# A nanobody interface on single-stranded DNA-binding protein

The surface that the nanobody covered on its target, single-stranded DNA-binding protein, comprised one face of a helix, a neighbouring strand and the loop beyond it. These elements presented a mixture of charged, aliphatic and aromatic side chains. All structures and effects on binding described here came from computation rather than experiment.

Target sequence: MNNVVLIGRLTKDPELRYIPQSETAVANFTLAVDRPLAKEKTADFIRIVAFGKTAELCERFLVKGRLVGVQGRIQTGSFKAQSGETKYTTEVYADRVEFLEWGDKGGSDNEERKTKPSQMIPEGFQALEDDDDIPF

Starting nanobody: QVQLVESGGGLVQSGDSLRLSCTASGRTSGLILMGWYRQAPGKRRELVADILRNGGTKYADSVKGRFTISRDNTKDTVYLQMNSLKPEDTAVYYCNAFDQRLNEDYWGKGTQVTVSS

Residues were numbered sequentially along each chain, without an antibody numbering scheme. Each variant was made from, and compared with, the best nanobody so far, termed the incumbent.

## The binder loops across the helix and strand

Ile32Tyr+Leu33Tyr+Gly55Phe left predicted affinity about the same as that of the starting design. In CDR1, Tyr32 kept the packing on target Phe99, hydrogen-bonded to its backbone and reached Glu98, while Tyr33 stayed on target Leu57 but exchanged Phe61 for Lys53. In CDR2, Phe55 lay against target Trp102. The pose shifted, and the added contacts brought no net benefit, so the starting design was retained.

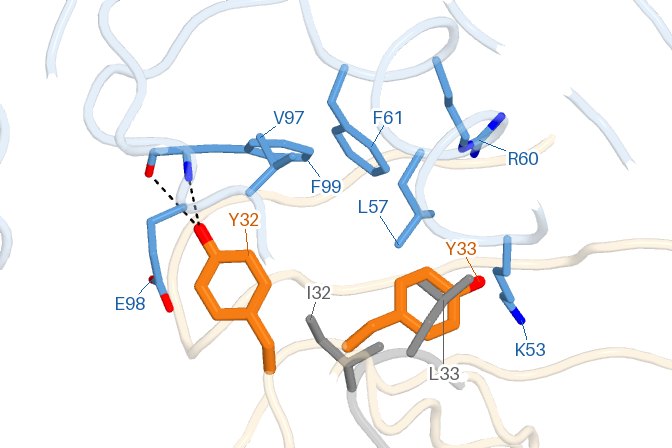
Leu33Tyr and Ile32Tyr near target Lys53, Leu57, Phe61 and Phe99, with old side chains in gray, new ones in orange and target residues in blue. Only one of the repeated predictions is pictured each time, with dashes for its possible hydrogen bonds; the text follows the consensus of the predictions, so the two can differ.

Ile32Pro+Phe98Thr was expected to reduce affinity greatly. Binder Ile32 had rested on target Phe99, and Phe98 of CDR3 on target Lys53 and Leu57. The variant could not be placed reliably. Lost aromatic packing or a proline-distorted CDR1 could each have been responsible.

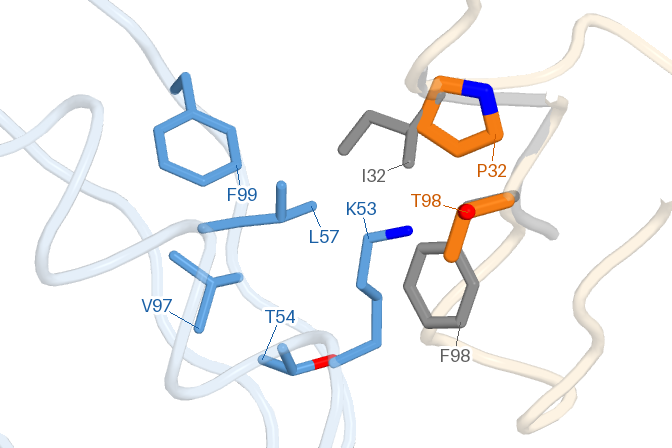
Phe98Thr and Ile32Pro laid onto the incumbent's pose, near target Lys53, Leu57 and Phe99.

With Asp50Ile+Arg101Gln, predicted affinity was far lower. Binder Asp50 had formed a salt bridge with target Arg60, whereas binder Arg101 only grazed target Arg96. No dependable complex emerged, and removal of the salt bridge seemed the likelier cause.

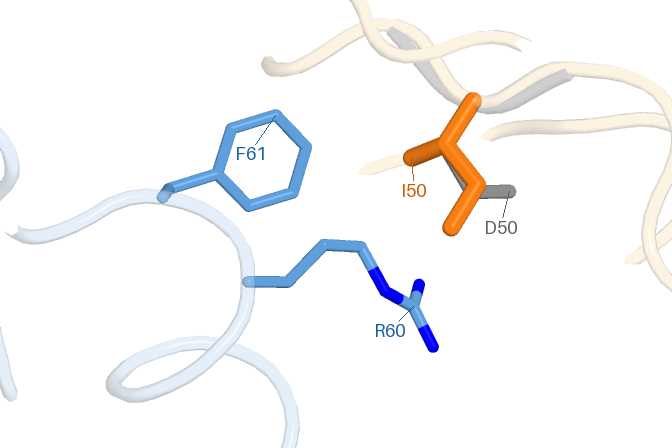
Asp50Ile laid onto the incumbent's pose, beside target Arg60 and Phe61.

Predicted affinity was also much lower for Leu33Phe+Asn96Ala. Binder Leu33 had lain against target Leu57 and Phe61, and binder Asn96 had hydrogen-bonded to target Lys53. Alanine could not supply that bond, and the rigid ring may have crowded the helix, although the new pose was too uncertain to tell.

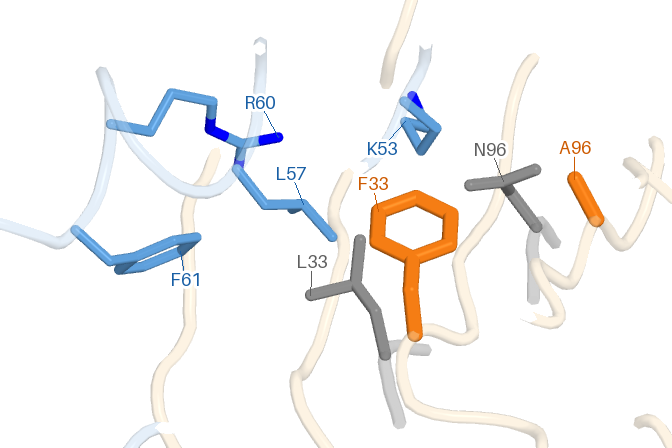
Leu33Phe and Asn96Ala with target Lys53, Leu57, Arg60 and Phe61.

Asp50Gln+Gln100Thr was expected to reduce affinity sharply. It neutralised the partner of target Arg60 and shortened binder Gln100, which had packed on target Arg96 and Val97 and hydrogen-bonded to Thr54 and the Val97 backbone. Threonine probably lacked the reach to link helix and strand, but no trustworthy pose was obtained.

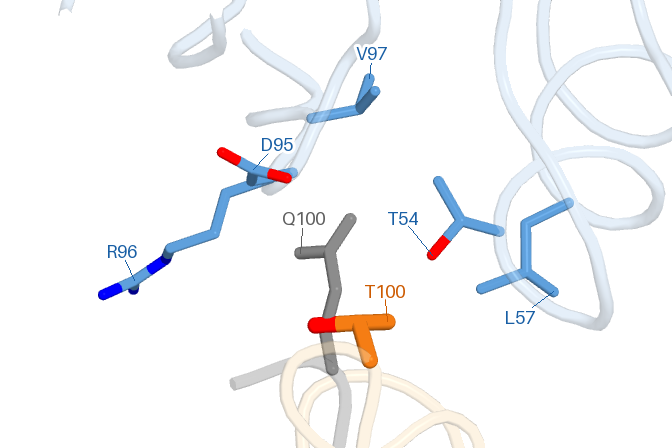
Gln100Thr laid onto the incumbent's pose, near target Thr54, Arg96 and Val97.

## CDR2 and the helix around target Arg60

Thr57Ile+Lys58Ala was expected to enhance affinity and became the incumbent. Binder position 57 remained peripheral, brushing target Phe61 and now Lys105 in place of Trp102. Binder Ala58 packed on target Arg60 and Phe61 as the lysine had. Keeping that packing while removing a positive charge beside an arginine plausibly helped, although neither mutation was tested alone.

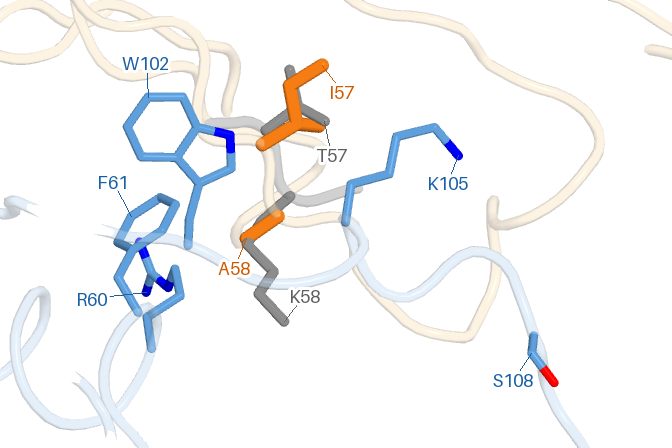
Lys58Ala and Thr57Ile with target Arg60, Phe61, Trp102 and Lys105.

Against this incumbent, Asp50His+Gly55Lys had far lower predicted affinity. Binder Asp50 had paired with target Arg60 and touched Phe61, while binder Gly55 lay at the edge of target Trp102. The binding mode was unresolved. Removing an acid and adding a base probably suited the positively charged helix poorly.

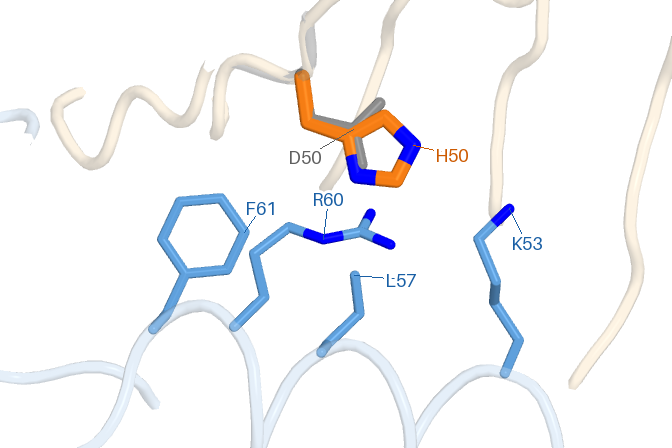
Asp50His laid onto the incumbent's pose, near target Lys53, Arg60 and Phe61.

Asp50Gln+Ala58Glu was likewise expected to reduce affinity greatly. In a shifted pose, binder Gln50 scarcely reached target Arg60 and Phe61, and binder Glu58 packed on both without forming a salt bridge. Binder Leu47 also lost its contact with target Arg60, and binder Asn96 its bond to target Lys53. An acid at position 58 apparently could not stand in for one at 50.

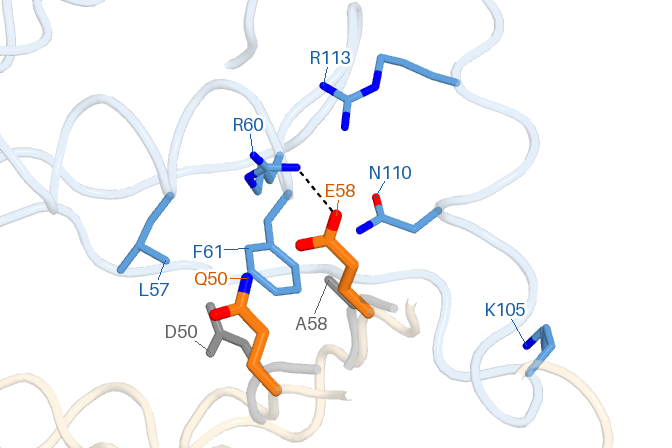
Ala58Glu and Asp50Gln with target Leu57, Arg60 and Phe61.

For Asp50Glu+Leu52Trp+Gly55Trp, predicted affinity was much lower. The acid was conserved, but binder Leu52, which had contacted target Phe61 and Phe99, became far bulkier, as did binder Gly55 near target Trp102. Crowding was a reasonable explanation, with no reliable structure to confirm it.

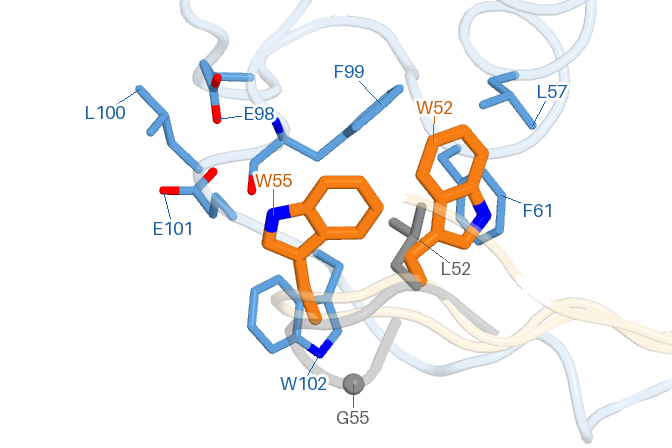
Leu52Trp and Gly55Trp laid onto the incumbent's pose, near target Phe61, Phe99 and Trp102.

## The helix from target Lys53 to Phe61

Asp50Glu+Asn96Glu+Arg101Tyr left predicted affinity essentially unchanged and was not carried forward. Binder Glu50 formed salt bridges with target Lys53 and Arg60, and binder Glu96 turned the hydrogen bond to that lysine into a salt bridge. Binder Tyr101 packed on target Arg96, removing a close approach of like charges. As the pose shifted, binder Tyr37 gained a bond to target Lys53, but binder Asp105 lost its salt bridge there and binder Gln100 its bond to target Thr54. Gains and losses appeared to cancel, perhaps because the acids competed for the same lysine.

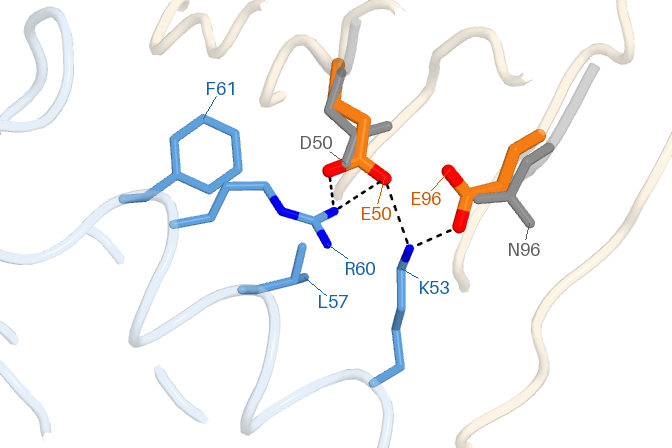
Asp50Glu and Asn96Glu with target Lys53, Leu57, Arg60 and Phe61.

Phe98Leu+Asp105Lys gave far lower predicted affinity. Both original CDR3 residues had engaged target Lys53, Phe98 by packing and Asp105 through a salt bridge. The variant had no well-defined pose, consistent with repulsion between the lysines, reduced cover of target Lys53 and Leu57, or both.

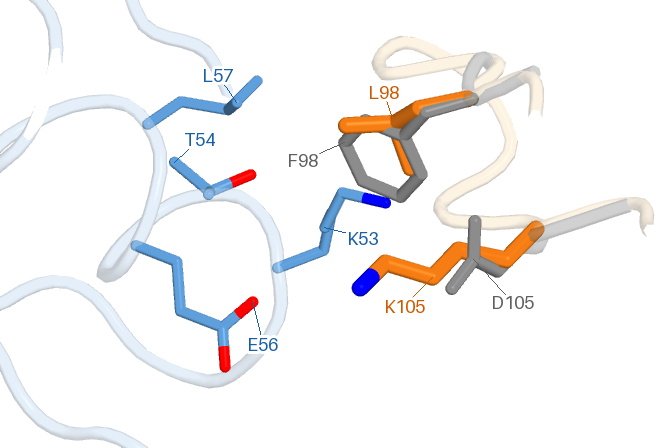
Phe98Leu and Asp105Lys laid onto the incumbent's pose, near target Lys53, Glu56 and Leu57.

Leu33Phe+Ala58Phe was expected to reduce affinity. Binder Phe33 contacted target Lys53 and Leu57, where leucine had contacted Leu57 and Phe61. Binder Phe58 reached only the partners that alanine already had, target Arg60 and Phe61. The pose moved, suggesting that the larger rings fitted awkwardly against the helix.

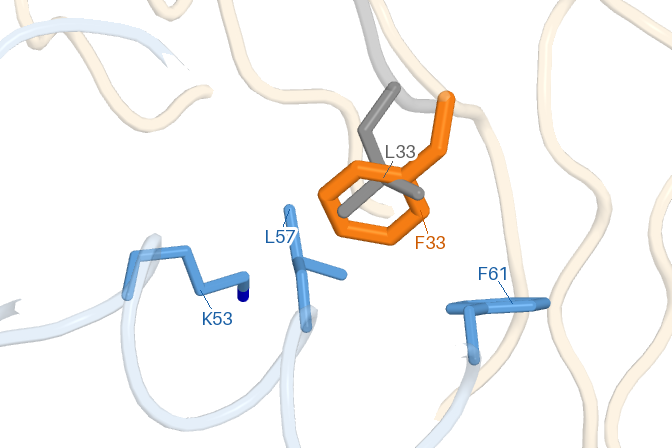
Leu33Phe with target Lys53, Leu57 and Phe61.

Predicted affinity was far lower after Leu52Ser+Ala58Pro, and no credible pose was found. Serine removed the hydrophobic side chain that had spanned target Phe61 and Phe99. Proline may also have disturbed the binder backbone where alanine had met target Arg60 and Phe61.

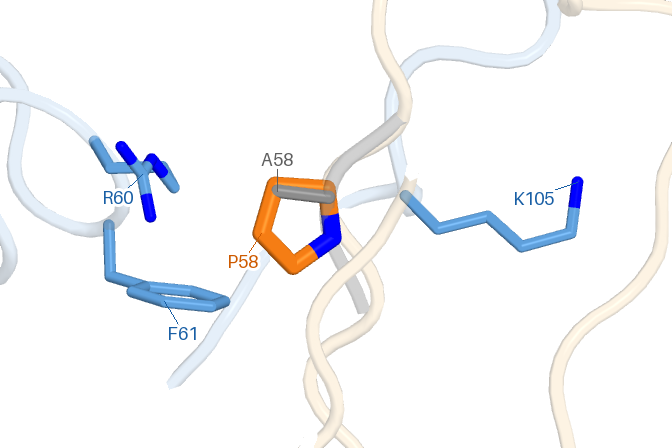
Ala58Pro laid onto the incumbent's pose, near target Arg60, Phe61 and Lys105.

## The aromatic patch and its polar margins

Ile32Leu+Leu33Ala+Gly56Met had higher predicted affinity and replaced the incumbent. Binder Leu32 kept target Phe99 and added Leu57, while binder Ala33 retained target Leu57 but gave up Phe61. Binder Met56 packed against target Phe61 and Trp102, which glycine had hardly reached. The flexible methionine may have covered aromatic surface vacated at position 33, but the gain could be assigned only to the combination.

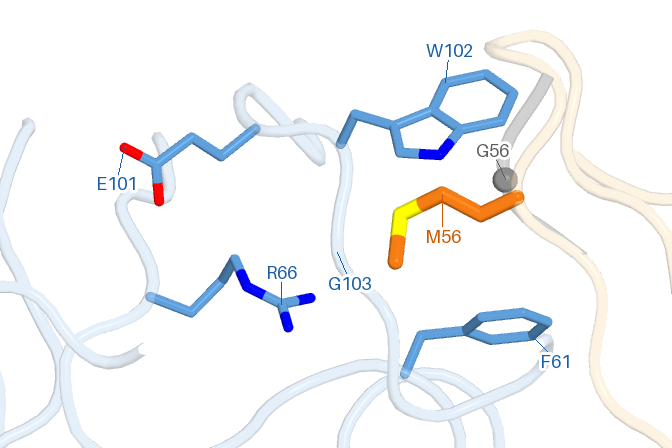
Gly56Met with target Phe61, Arg66, Glu101 and Trp102.

Asn54Tyr+Asn96Arg was expected to reduce affinity greatly. Binder Asn54 had hydrogen-bonded to the backbone of target Phe99; tyrosine instead bonded to target Glu98 and packed on Phe99 and Trp102. The new binder arginine forfeited the bond to target Lys53 and approached target Arg60, probably repelling it. Despite some added packing, the shifted pose separated binder Leu32 and Ala33 from target Leu57 and broke the bond from binder Gln100 to target Thr54.

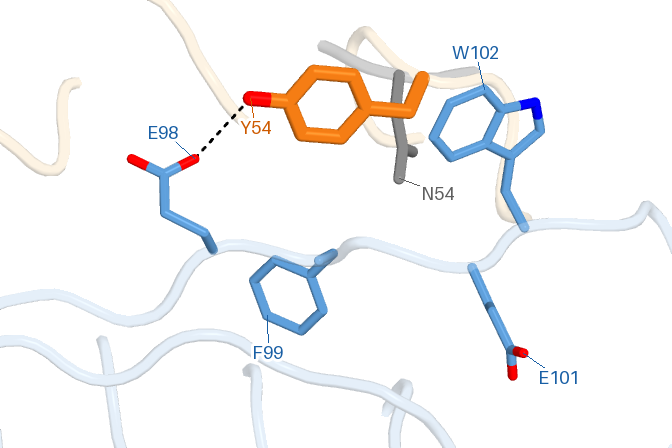
Asn54Tyr with target Glu98, Phe99, Glu101 and Trp102.

With Asn54His+Ile57Phe, predicted affinity was lower. Binder His54 exchanged the bond to target Phe99 for packing and a backbone hydrogen bond with Trp102. Binder position 57, formerly just touching target Phe61, now lay on Gly107 and Ser108 and bonded backbone to backbone with the glycine. These outlying contacts apparently did not offset the losses, which included a bond from binder Tyr37 to target Arg60.

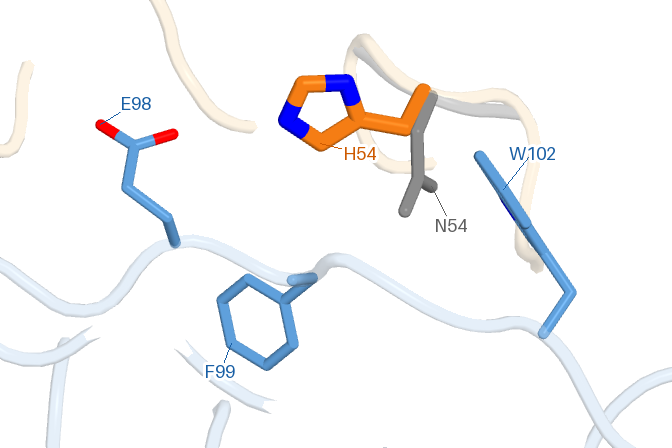
Asn54His near target Glu98, Phe99 and Trp102, with the old binder laid onto the new pose.

Arg53Asp+Asp105Glu was expected to enhance affinity and was carried forward. Binder position 53 had no persistent target contact before or after, binder Glu105 preserved the salt bridge with target Lys53, and binder Gln100 lost its bond to target Thr54. The contacts therefore did not explain the gain. A more negative binder may have complemented the basic helix, or the longer acid may have reached its partner more easily.

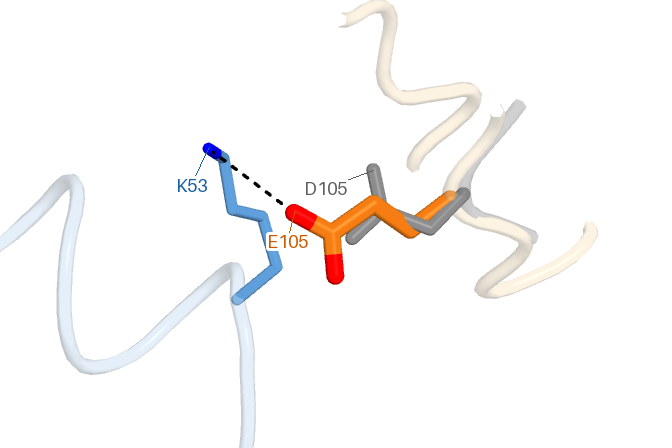
Asp105Glu with target Lys53.

Leu32Tyr+Asn54Val gave lower predicted affinity. Binder Tyr32 kept target Leu57 and bonded to the Val97 backbone, while binder Val54 rested on target Trp102. Both positions thereby lost their hold on target Phe99, and its new contact with binder Met56 in the shifted pose seemed insufficient compensation.

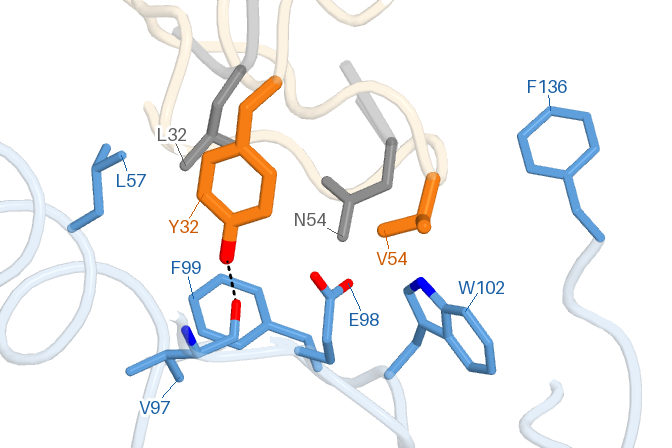
Leu32Tyr and Asn54Val with target Leu57, Val97, Phe99 and Trp102.

## The interface as a whole

The best design carried Ile32Leu+Leu33Ala+Arg53Asp+Gly56Met+Thr57Ile+Lys58Ala+Asp105Glu. Its predicted affinity was far higher than that of the starting nanobody, and its interface was modelled with confidence.

Final nanobody: QVQLVESGGGLVQSGDSLRLSCTASGRTSGLLAMGWYRQAPGKRRELVADILDNGMIAYADSVKGRFTISRDNTKDTVYLQMNSLKPEDTAVYYCNAFDQRLNEEYWGKGTQVTVSS

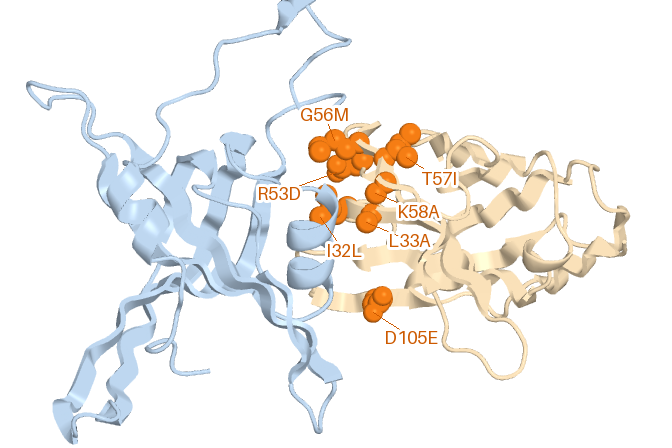
The whole final complex, with the target in pale blue, the binder in pale orange and side chains that differ from the start as orange spheres.

The predictions favoured a binder that covered target Leu57, Phe61 and Phe99 with hydrophobic side chains of suitable size: leucine at binder positions 32 and 52, methionine at 56, phenylalanine at 98 and alanine at 33 and 58. Around this core, they favoured an acid at binder position 50 for target Arg60 and another at 105 for target Lys53, supported by hydrogen bonds from binder Tyr37 and Asn96. The amides of binder Asn54 and Gln100 held the target backbone at Phe99 and Val97, respectively.

Because mutations were always combined, these preferences remained inferences. Predicted affinity was nevertheless lower in every variant that removed the acid at binder position 50 or replaced binder Leu52, Asn54 or Phe98. The predictions also argued against new positive charges facing the helix, prolines at contact positions, and large aromatic substitutions, which often added contacts but were never part of an improvement.